The target is a DUF2187 domain-containing protein from Secundilactobacillus.

Target sequence: MFVQKIMTGDFVKCSQDDQFKQPFFGRVCRVIGQQAVVEVLNFHFTDRQIVSTNDFYVTIPTKNLRRVKITKCQRPDLSS

Starting nanobody, numbered sequentially along the chain: QVQLQESGGGLVQAGGSLRLSCTYSGQTSGIKSMGWFRQAPGKERETVATIDFRYGGTQYADAVKGRFTISRDNAKDTVYLEMNSLKPEDTAVYYCASFKPLSDTTLELNWGQGTQVTVSS

Computed backbone of the complex, before any changes:
């Protein structure tokens, strides 16, 4: 049962993943099957090494991602 | 709302240094982290460095480790990016951004207008 389609460019929250201790926010860079490459944008301090080790790009199953609303974007290329 | 203003960009020769500044103002109390990002012509915007507001922890993209330093002066409401040993491939528009989670489903993401950094060979 997949209720929400994750697409390239979506801003997302990941609440669960084996690599992370805490939830994080990111932007989907591409979707490959049932996984997405996510640029990590905001994360808990305890996950700093995982973010650094992955050079800010992690692969997360799309079932673990939820789209989030962005309330502010000051650049046209970020508003879409 | 949060307003961000970048400054400090310019033209510099390879091997040179620049310091970028990003002053944040407005409703800043909920900001959890800030970062510097860059976008070169024809490329996607990429993360350069981040700084955690609670713990002060910093993280860097592999391409800039050992050369760039992100820091914050809380008294001046300013985040800096000190760039040393600059290379032509560092040429880009540099943006600062702030990350303020508002709820489990809503993120306030603010971007500055950008400052051009050009590194000539």
């Amino acid at each position: 049962m997949f209720v929400q389609k994750i697409m390239t460019g979506d801003f997302v929250k990941c609440s669960q993943d084996d690599q992370f201790k805490q939830p994080f926010f990111g932007r989907v860079c591409r979707v490959i099957g049932q996984q997405a490459v996510v640029e990590v944008l905001n994360f808990h301090f305890t996950d700093r090494q995982i973010v650094s080790t992955n050079d800010f790009y992690v692969t997360i199953p799309t079932k673990n991602l939820r789209r989030v609303k962005i309330t502010k974007c000051q650049r046209p290329d970020l508003s879409s | 709302q949060v307003q961000l203003q970048e400054s400090g960009g310019g033209l510099v020769q390879a091997g040179g240094s620049l310091r970028l500044s990003c002053t944040y103002s407005g409703q800043t109390s909920g900001i959890k982290s800030m970062g510097w990002f860059r976008q070169a012509p024809g490329k996607e915007r990429e993360t350069v460095a981040t700084i955690d507001f609670r713990y002060g922890g910093t993280q860097y993209a592999d391409a800039v480790k050992g050369r760039f330093t992100i820091s914050r002066d809380n008294a001046k409401d300013t985040v800096y990016l000190e760039m040393n040993s600059l290379k032509p491939e560092d040429t880009a528009v540099y943006y600062c951004a702030s990350f303020k989670p508002l709820s489990d489903t809503t993120l306030e993401l603010n971007w500055g207008q950008g400052t051009q950094v050009t590194v000539s060979s």

All structures and binding effects here are computed predictions, not experimental measurements.

The first step is N110D, in CDR3, where the binder's Asn110 only grazes the target's Lys72. Predicted binding is essentially unchanged, so the starting design remains the reference. Asp110 forms a salt bridge with Lys72, but the binder's Arg45 also ends up near the target's like-charged Arg27, which may offset the gain.

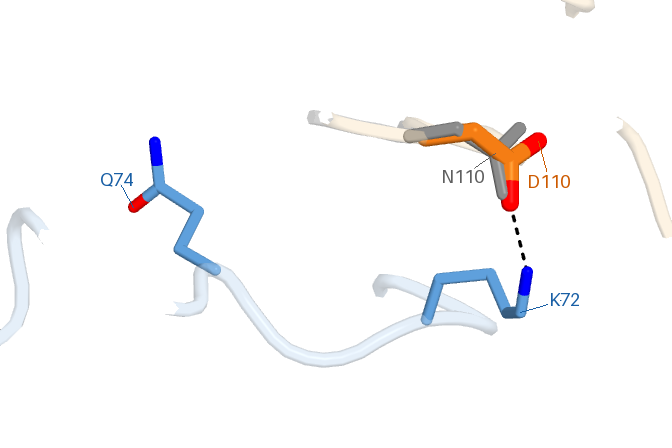
N110D beside the target's Lys72 and Gln74, with the old side chain gray, the new one orange and target residues blue. Each close-up shows one of several predicted models, with close polar atoms joined by dashes; some don't hold up in repeat predictions, and the text doesn't count them.

Next comes S33R/L102I. Ser33, in CDR1, hydrogen-bonds to the target's Asn42, while Leu102, in CDR3, brushes the target's Thr71. The pair is predicted to improve binding greatly and becomes the reference. Arg33 lies against the target's Asn42 and Phe43 and hydrogen-bonds to the Phe43 backbone, whereas Ile102 makes no lasting contact. Arginine's reach and polar tip are the likelier explanation, though the two replacements are not separated.

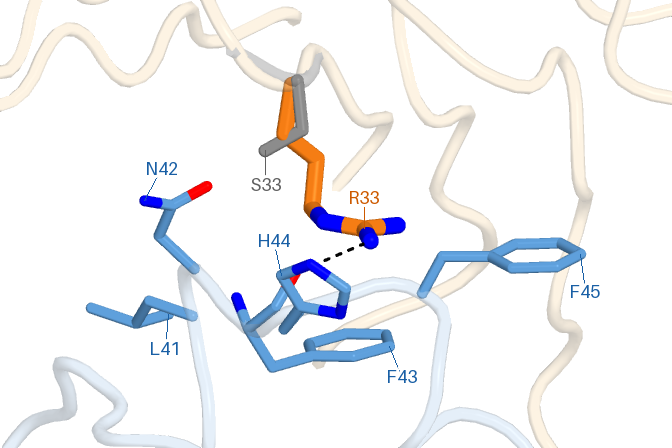
S33R with target residues Leu41 through Phe45.

Y55W/L107I alters two loops. Tyr55, in CDR2, rests on the target's Phe45. Leu107, in CDR3, touches the target's Phe25 and Ile70 and forms backbone hydrogen bonds with Lys69 and Thr71. This step is predicted to impair binding and is dropped. Trp55 still meets Phe45 and Ile107 keeps the backbone bonds, but it loses Ile70, and the binder's Pro101 leaves Phe25. Isoleucine, which branches nearer the backbone, may fit this hydrophobic patch less well.

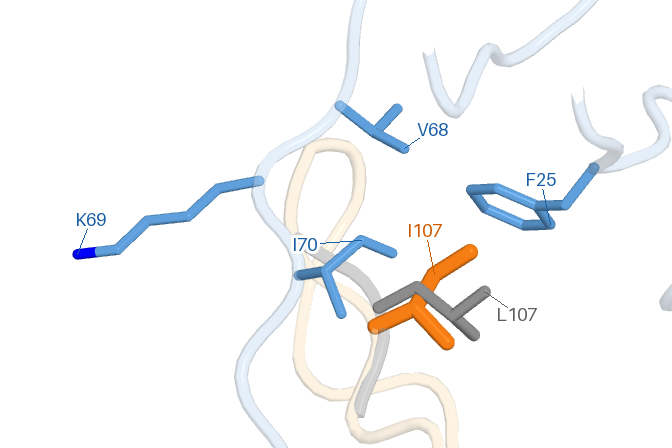
L107I with the target's Phe25, Val68, Lys69 and Ile70.

D52F replaces a CDR2 aspartate that only skims the target's Phe43 and Phe45. The change is predicted to impair binding severely and is discarded. Phe52 does contact the target's Phe43, His44 and Phe45, but the binder loses Arg33's bond to the Phe43 backbone and Pro101's contact with Phe25. The bulky ring probably disturbs more useful interactions than it adds.

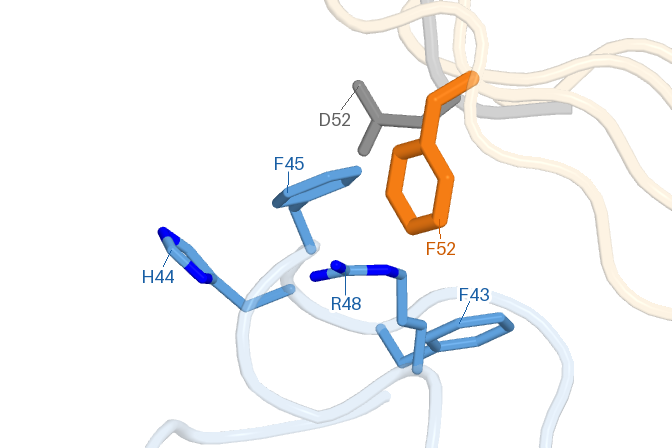
D52F among the target's Phe43, His44, Phe45 and Arg48.

In T106V, the outgoing CDR3 threonine leans on the target's Lys69. The prediction hardly moves, and the reference stands. Valine, similar in shape but without the hydroxyl, touches Lys69 and Thr71 only lightly, suggesting that this side chain contributes little.

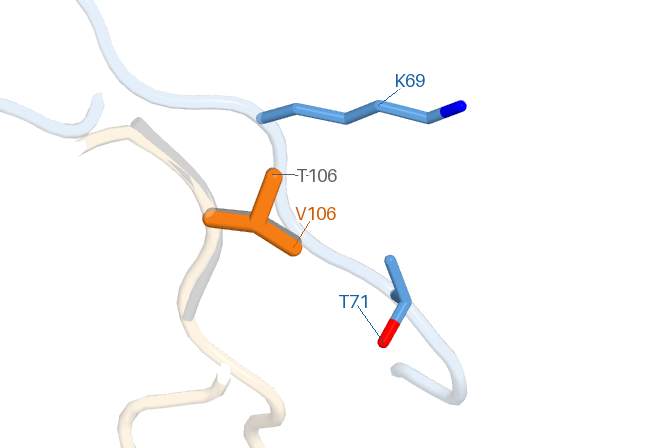
T106V near the target's Lys69 and Thr71.

K32D reverses the charge of a CDR1 lysine in marginal contact with the target's Asn42. It is predicted to improve binding, and the reference now carries Asp32 alongside Arg33 and Ile102. The aspartate sits against Asn42 and hydrogen-bonds to it, while the binder's Glu108 gains contact with the target's Thr71. A carboxylate is a good acceptor for asparagine's amide, which plausibly explains the benefit.

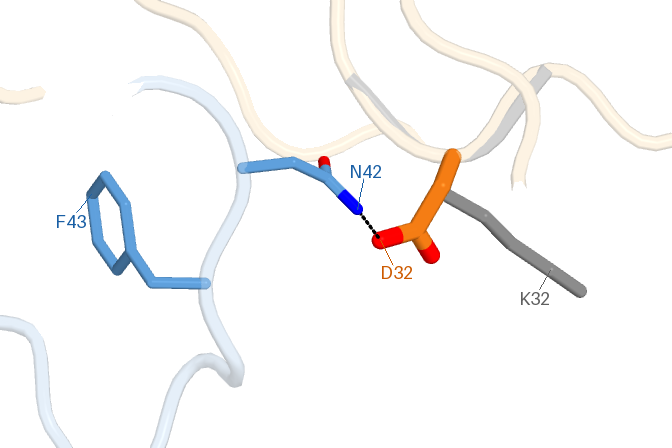
K32D beside the target's Asn42 and Phe43.

L107R/L109I changes two CDR3 leucines. Leu107 covers the target's Phe25 and Ile70, Leu109 covers Phe11 and Ile70, and both bond to the target's backbone. Together the replacements are predicted to impair binding sharply, so both leucines stay. The new residues keep those contacts, but the binder's Asp32, Thr50 and Pro101 lose their packing with the target's Asn42, Phe56 and Phe25, respectively. A charge on a hydrophobic patch is a plausible cause, although Ile109 may share the blame.

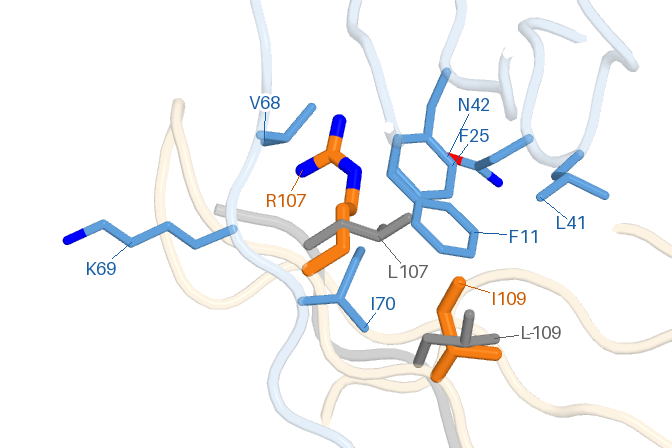
L107R/L109I with nearby target residues, including Phe11, Phe25 and Ile70.

T106R revisits the threonine lying against the target's Lys69. Binding is predicted to stay about level, leaving the reference in place. Arg106 makes only glancing contacts, and the binder's Asn110 picks up a hydrogen bond to the backbone of the target's Cys73. With both valine and arginine tolerated, position 106 looks permissive.

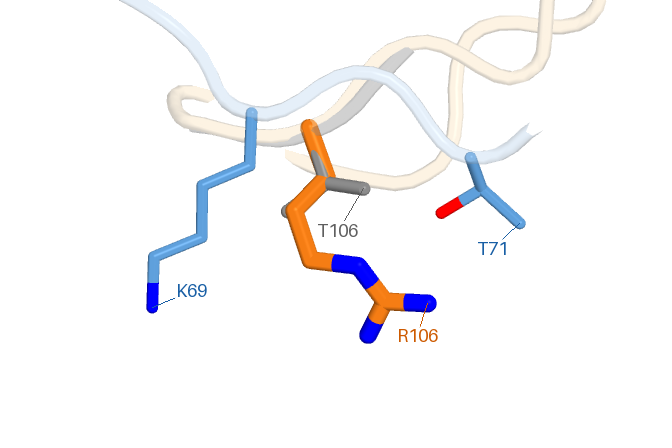
T106R near the target's Lys69 and Thr71.

D32E lengthens the acid that touches and hydrogen-bonds to the target's Asn42. No real change in binding is predicted, and Asp32 is retained. Glutamate gives up the close packing but preserves the hydrogen bond, so the acidic group seems to matter more than its exact reach.

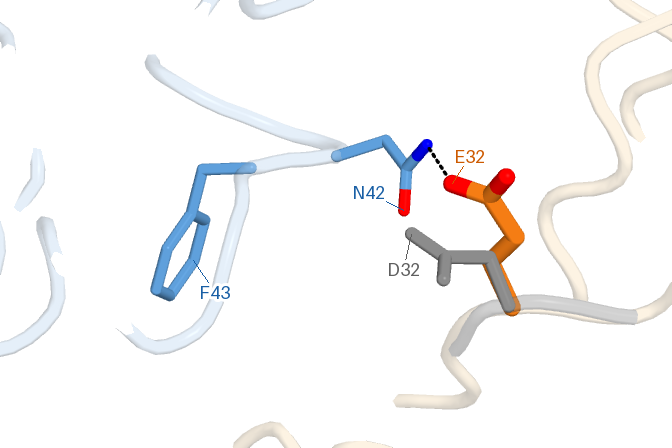
D32E beside the target's Asn42 and Phe43.

Y55H swaps the CDR2 ring that rests on the target's Phe45. The result is a predicted tie, and the reference keeps tyrosine. Histidine maintains the contact, so a smaller ring apparently suffices. Elsewhere, the binder's Gln1 and Glu108 lose touch with the target's Cys73 and Thr71 at no evident cost.

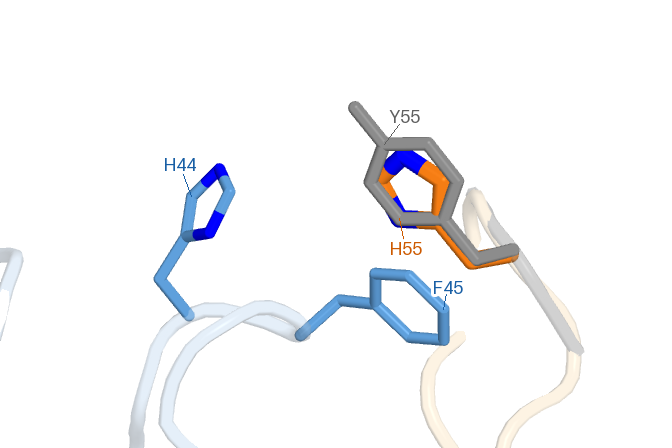
Y55H with the target's His44 and Phe45.

R33S/T105D restores the original serine in place of the arginine spanning the target's Asn42 and Phe43. It also replaces Thr105, whose backbone bonds to that of the target's Lys69. The combination is predicted to impair binding and is set aside. Ser33 bonds to Asn42 but misses Phe43, and packing by the binder's Asp32 and Pro101 is lost. Asp105 keeps the backbone bond and adds a salt bridge to the target's Arg66, which seems insufficient compensation.

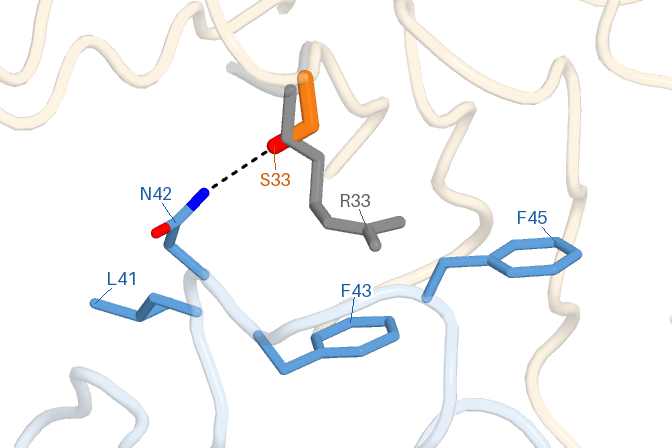
R33S with the target's Leu41, Asn42, Phe43 and Phe45.

R33K/S103T changes the same arginine, along with a CDR3 serine that grazes the target's Phe25. These conservative replacements are predicted to impair binding greatly, and neither is kept. Lys33 retains both interactions with the target's Phe43 but loses Asn42, while Thr103 remains peripheral. The binder's Asp32, Thr47 and Pro101 also shed interactions. Lysine may be a poor substitute for arginine's broad, flat tip, but the contacts don't fully explain so large a drop.

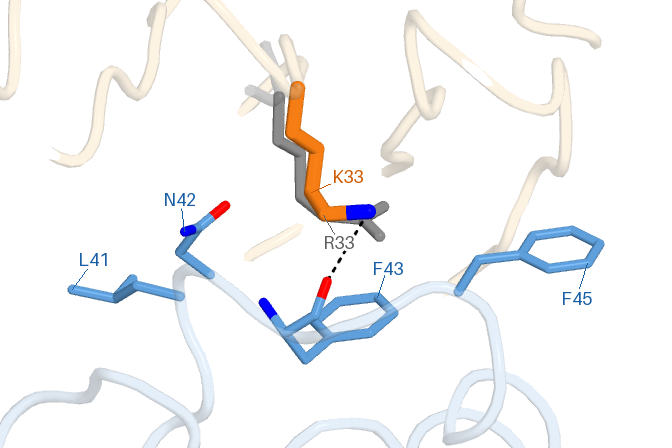
R33K with the target's Leu41, Asn42, Phe43 and Phe45.

D32T/L107F replaces the binder's Asp32, partner of the target's Asn42, and Leu107, seated on the target's Phe25 and Ile70. This step is predicted to impair binding heavily, and the reference holds. Thr32 keeps the hydrogen bond and Phe107 additionally reaches Asn42, but the nanobody shifts on the target. Its framework loses a salt bridge from Glu44 to the target's Arg27 and a backbone hydrogen bond from Thr47 to the target's Glu39. The larger ring may be pushing the binder out of position.

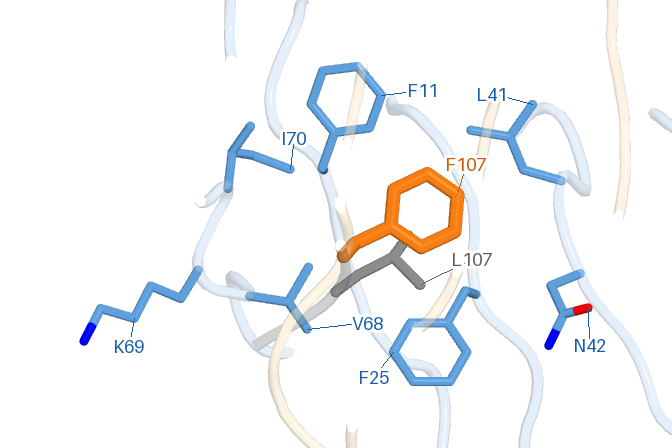
L107F with surrounding target residues, including Phe25, Asn42 and Ile70.

E108Q neutralizes a CDR3 glutamate lying against the target's Thr71. Predicted binding is much the same, so Glu108 stays. Glutamine makes a looser contact, suggesting that neither the charge nor this packing is important.

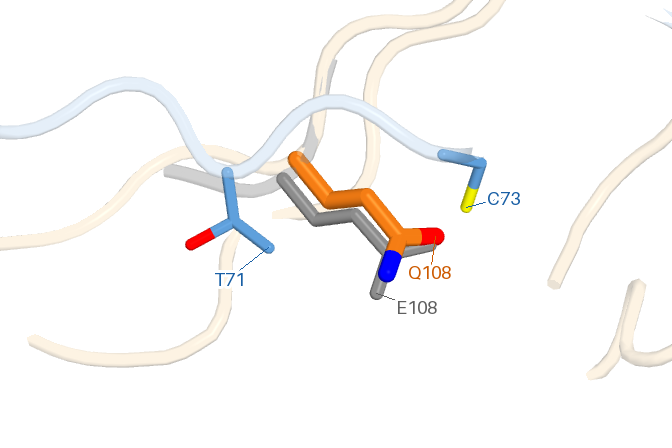
E108Q near the target's Thr71 and Cys73.

R33I/G57N replaces the arginine at the target's Asn42 and Phe43, plus a CDR2 glycine just within reach of the target's Phe45. The pair is predicted to impair binding and is not adopted. Ile33 still touches both of arginine's partners, but its hydrocarbon side chain cannot hydrogen-bond to the Phe43 backbone. That loss may outweigh Asn57's new contacts with the target's Phe45 and Arg48, though giving up glycine's flexibility could also hurt.

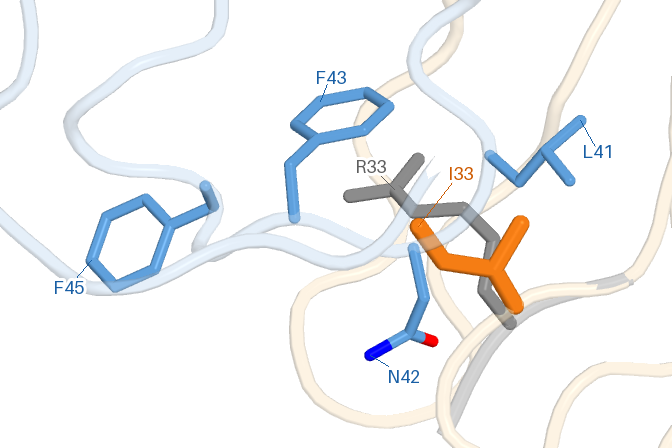
R33I with the target's Leu41, Asn42, Phe43 and Phe45.

R33T/Q59S shortens both Arg33 and the CDR2 residue Gln59, which lies against the target's Phe43, Arg48 and Phe56. This too is predicted to impair binding, and the reference is unchanged. Thr33 bonds to the target's Asn42 without reaching Phe43. Ser59 keeps Phe56 and bonds to the Arg48 backbone, but packs less widely. The short side chains probably cover this surface less well, even though the binder's Thr50 and Asp52 gain contacts nearby.

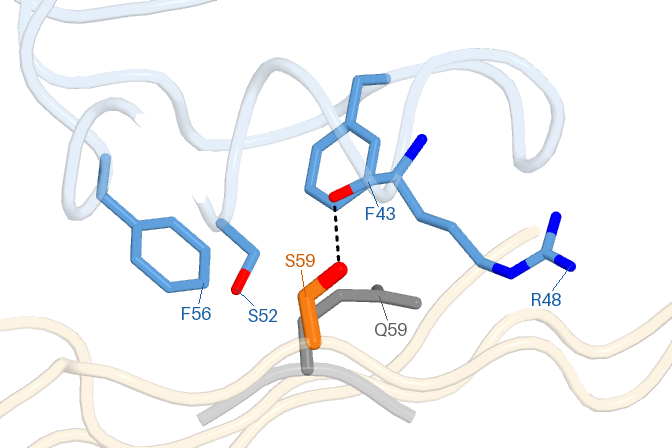
Q59S with the target's Phe43, Arg48, Ser52 and Phe56.

The best design overall is K32D/S33R/L102I. It is predicted to improve binding greatly over the start, with a confidently modelled interface.

Final sequence: QVQLQESGGGLVQAGGSLRLSCTYSGQTSGIDRMGWFRQAPGKERETVATIDFRYGGTQYADAVKGRFTISRDNAKDTVYLEMNSLKPEDTAVYYCASFKPISDTTLELNWGQGTQVTVSS

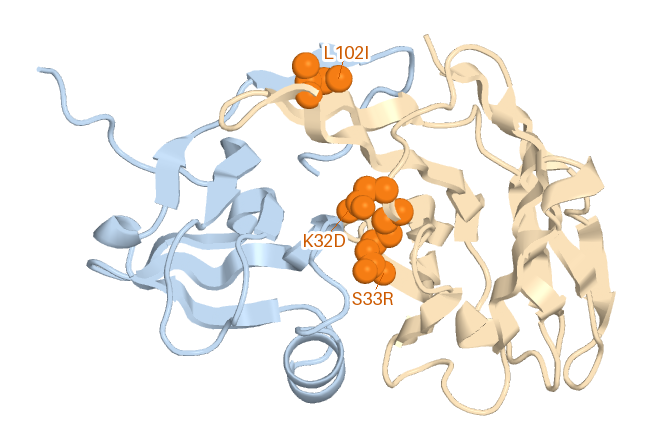
The final complex, with the target pale blue, the binder pale orange and the changed side chains as orange spheres.

The predictions favor a binder that engages the target's Asn42 and Phe43 from CDR1, with an acid at position 32 and an arginine at 33. Every design that gives up that arginine fares worse, although each also carries a second replacement. In CDR3, they favor backbone pairing with the target's Lys69 and Thr71, with leucines at 107 and 109 covering the target's Phe11, Phe25 and Ile70. CDR2 supplies a ring at 55, tyrosine or histidine, for the target's Phe45, and Gln59 for Phe43, Arg48 and Phe56. Framework contacts with the target's Arg27, Glu39 and Leu41 round out the interface.

Binder positions 106, 108 and 110 tolerate the replacements tried. The predictions argue against a bulky ring at 52 and, on the evidence of paired replacements, against reshaping or charging position 107. On this target, extra salt bridges and aromatic contacts appear to count for less than preserving the fit of CDR1 and CDR3.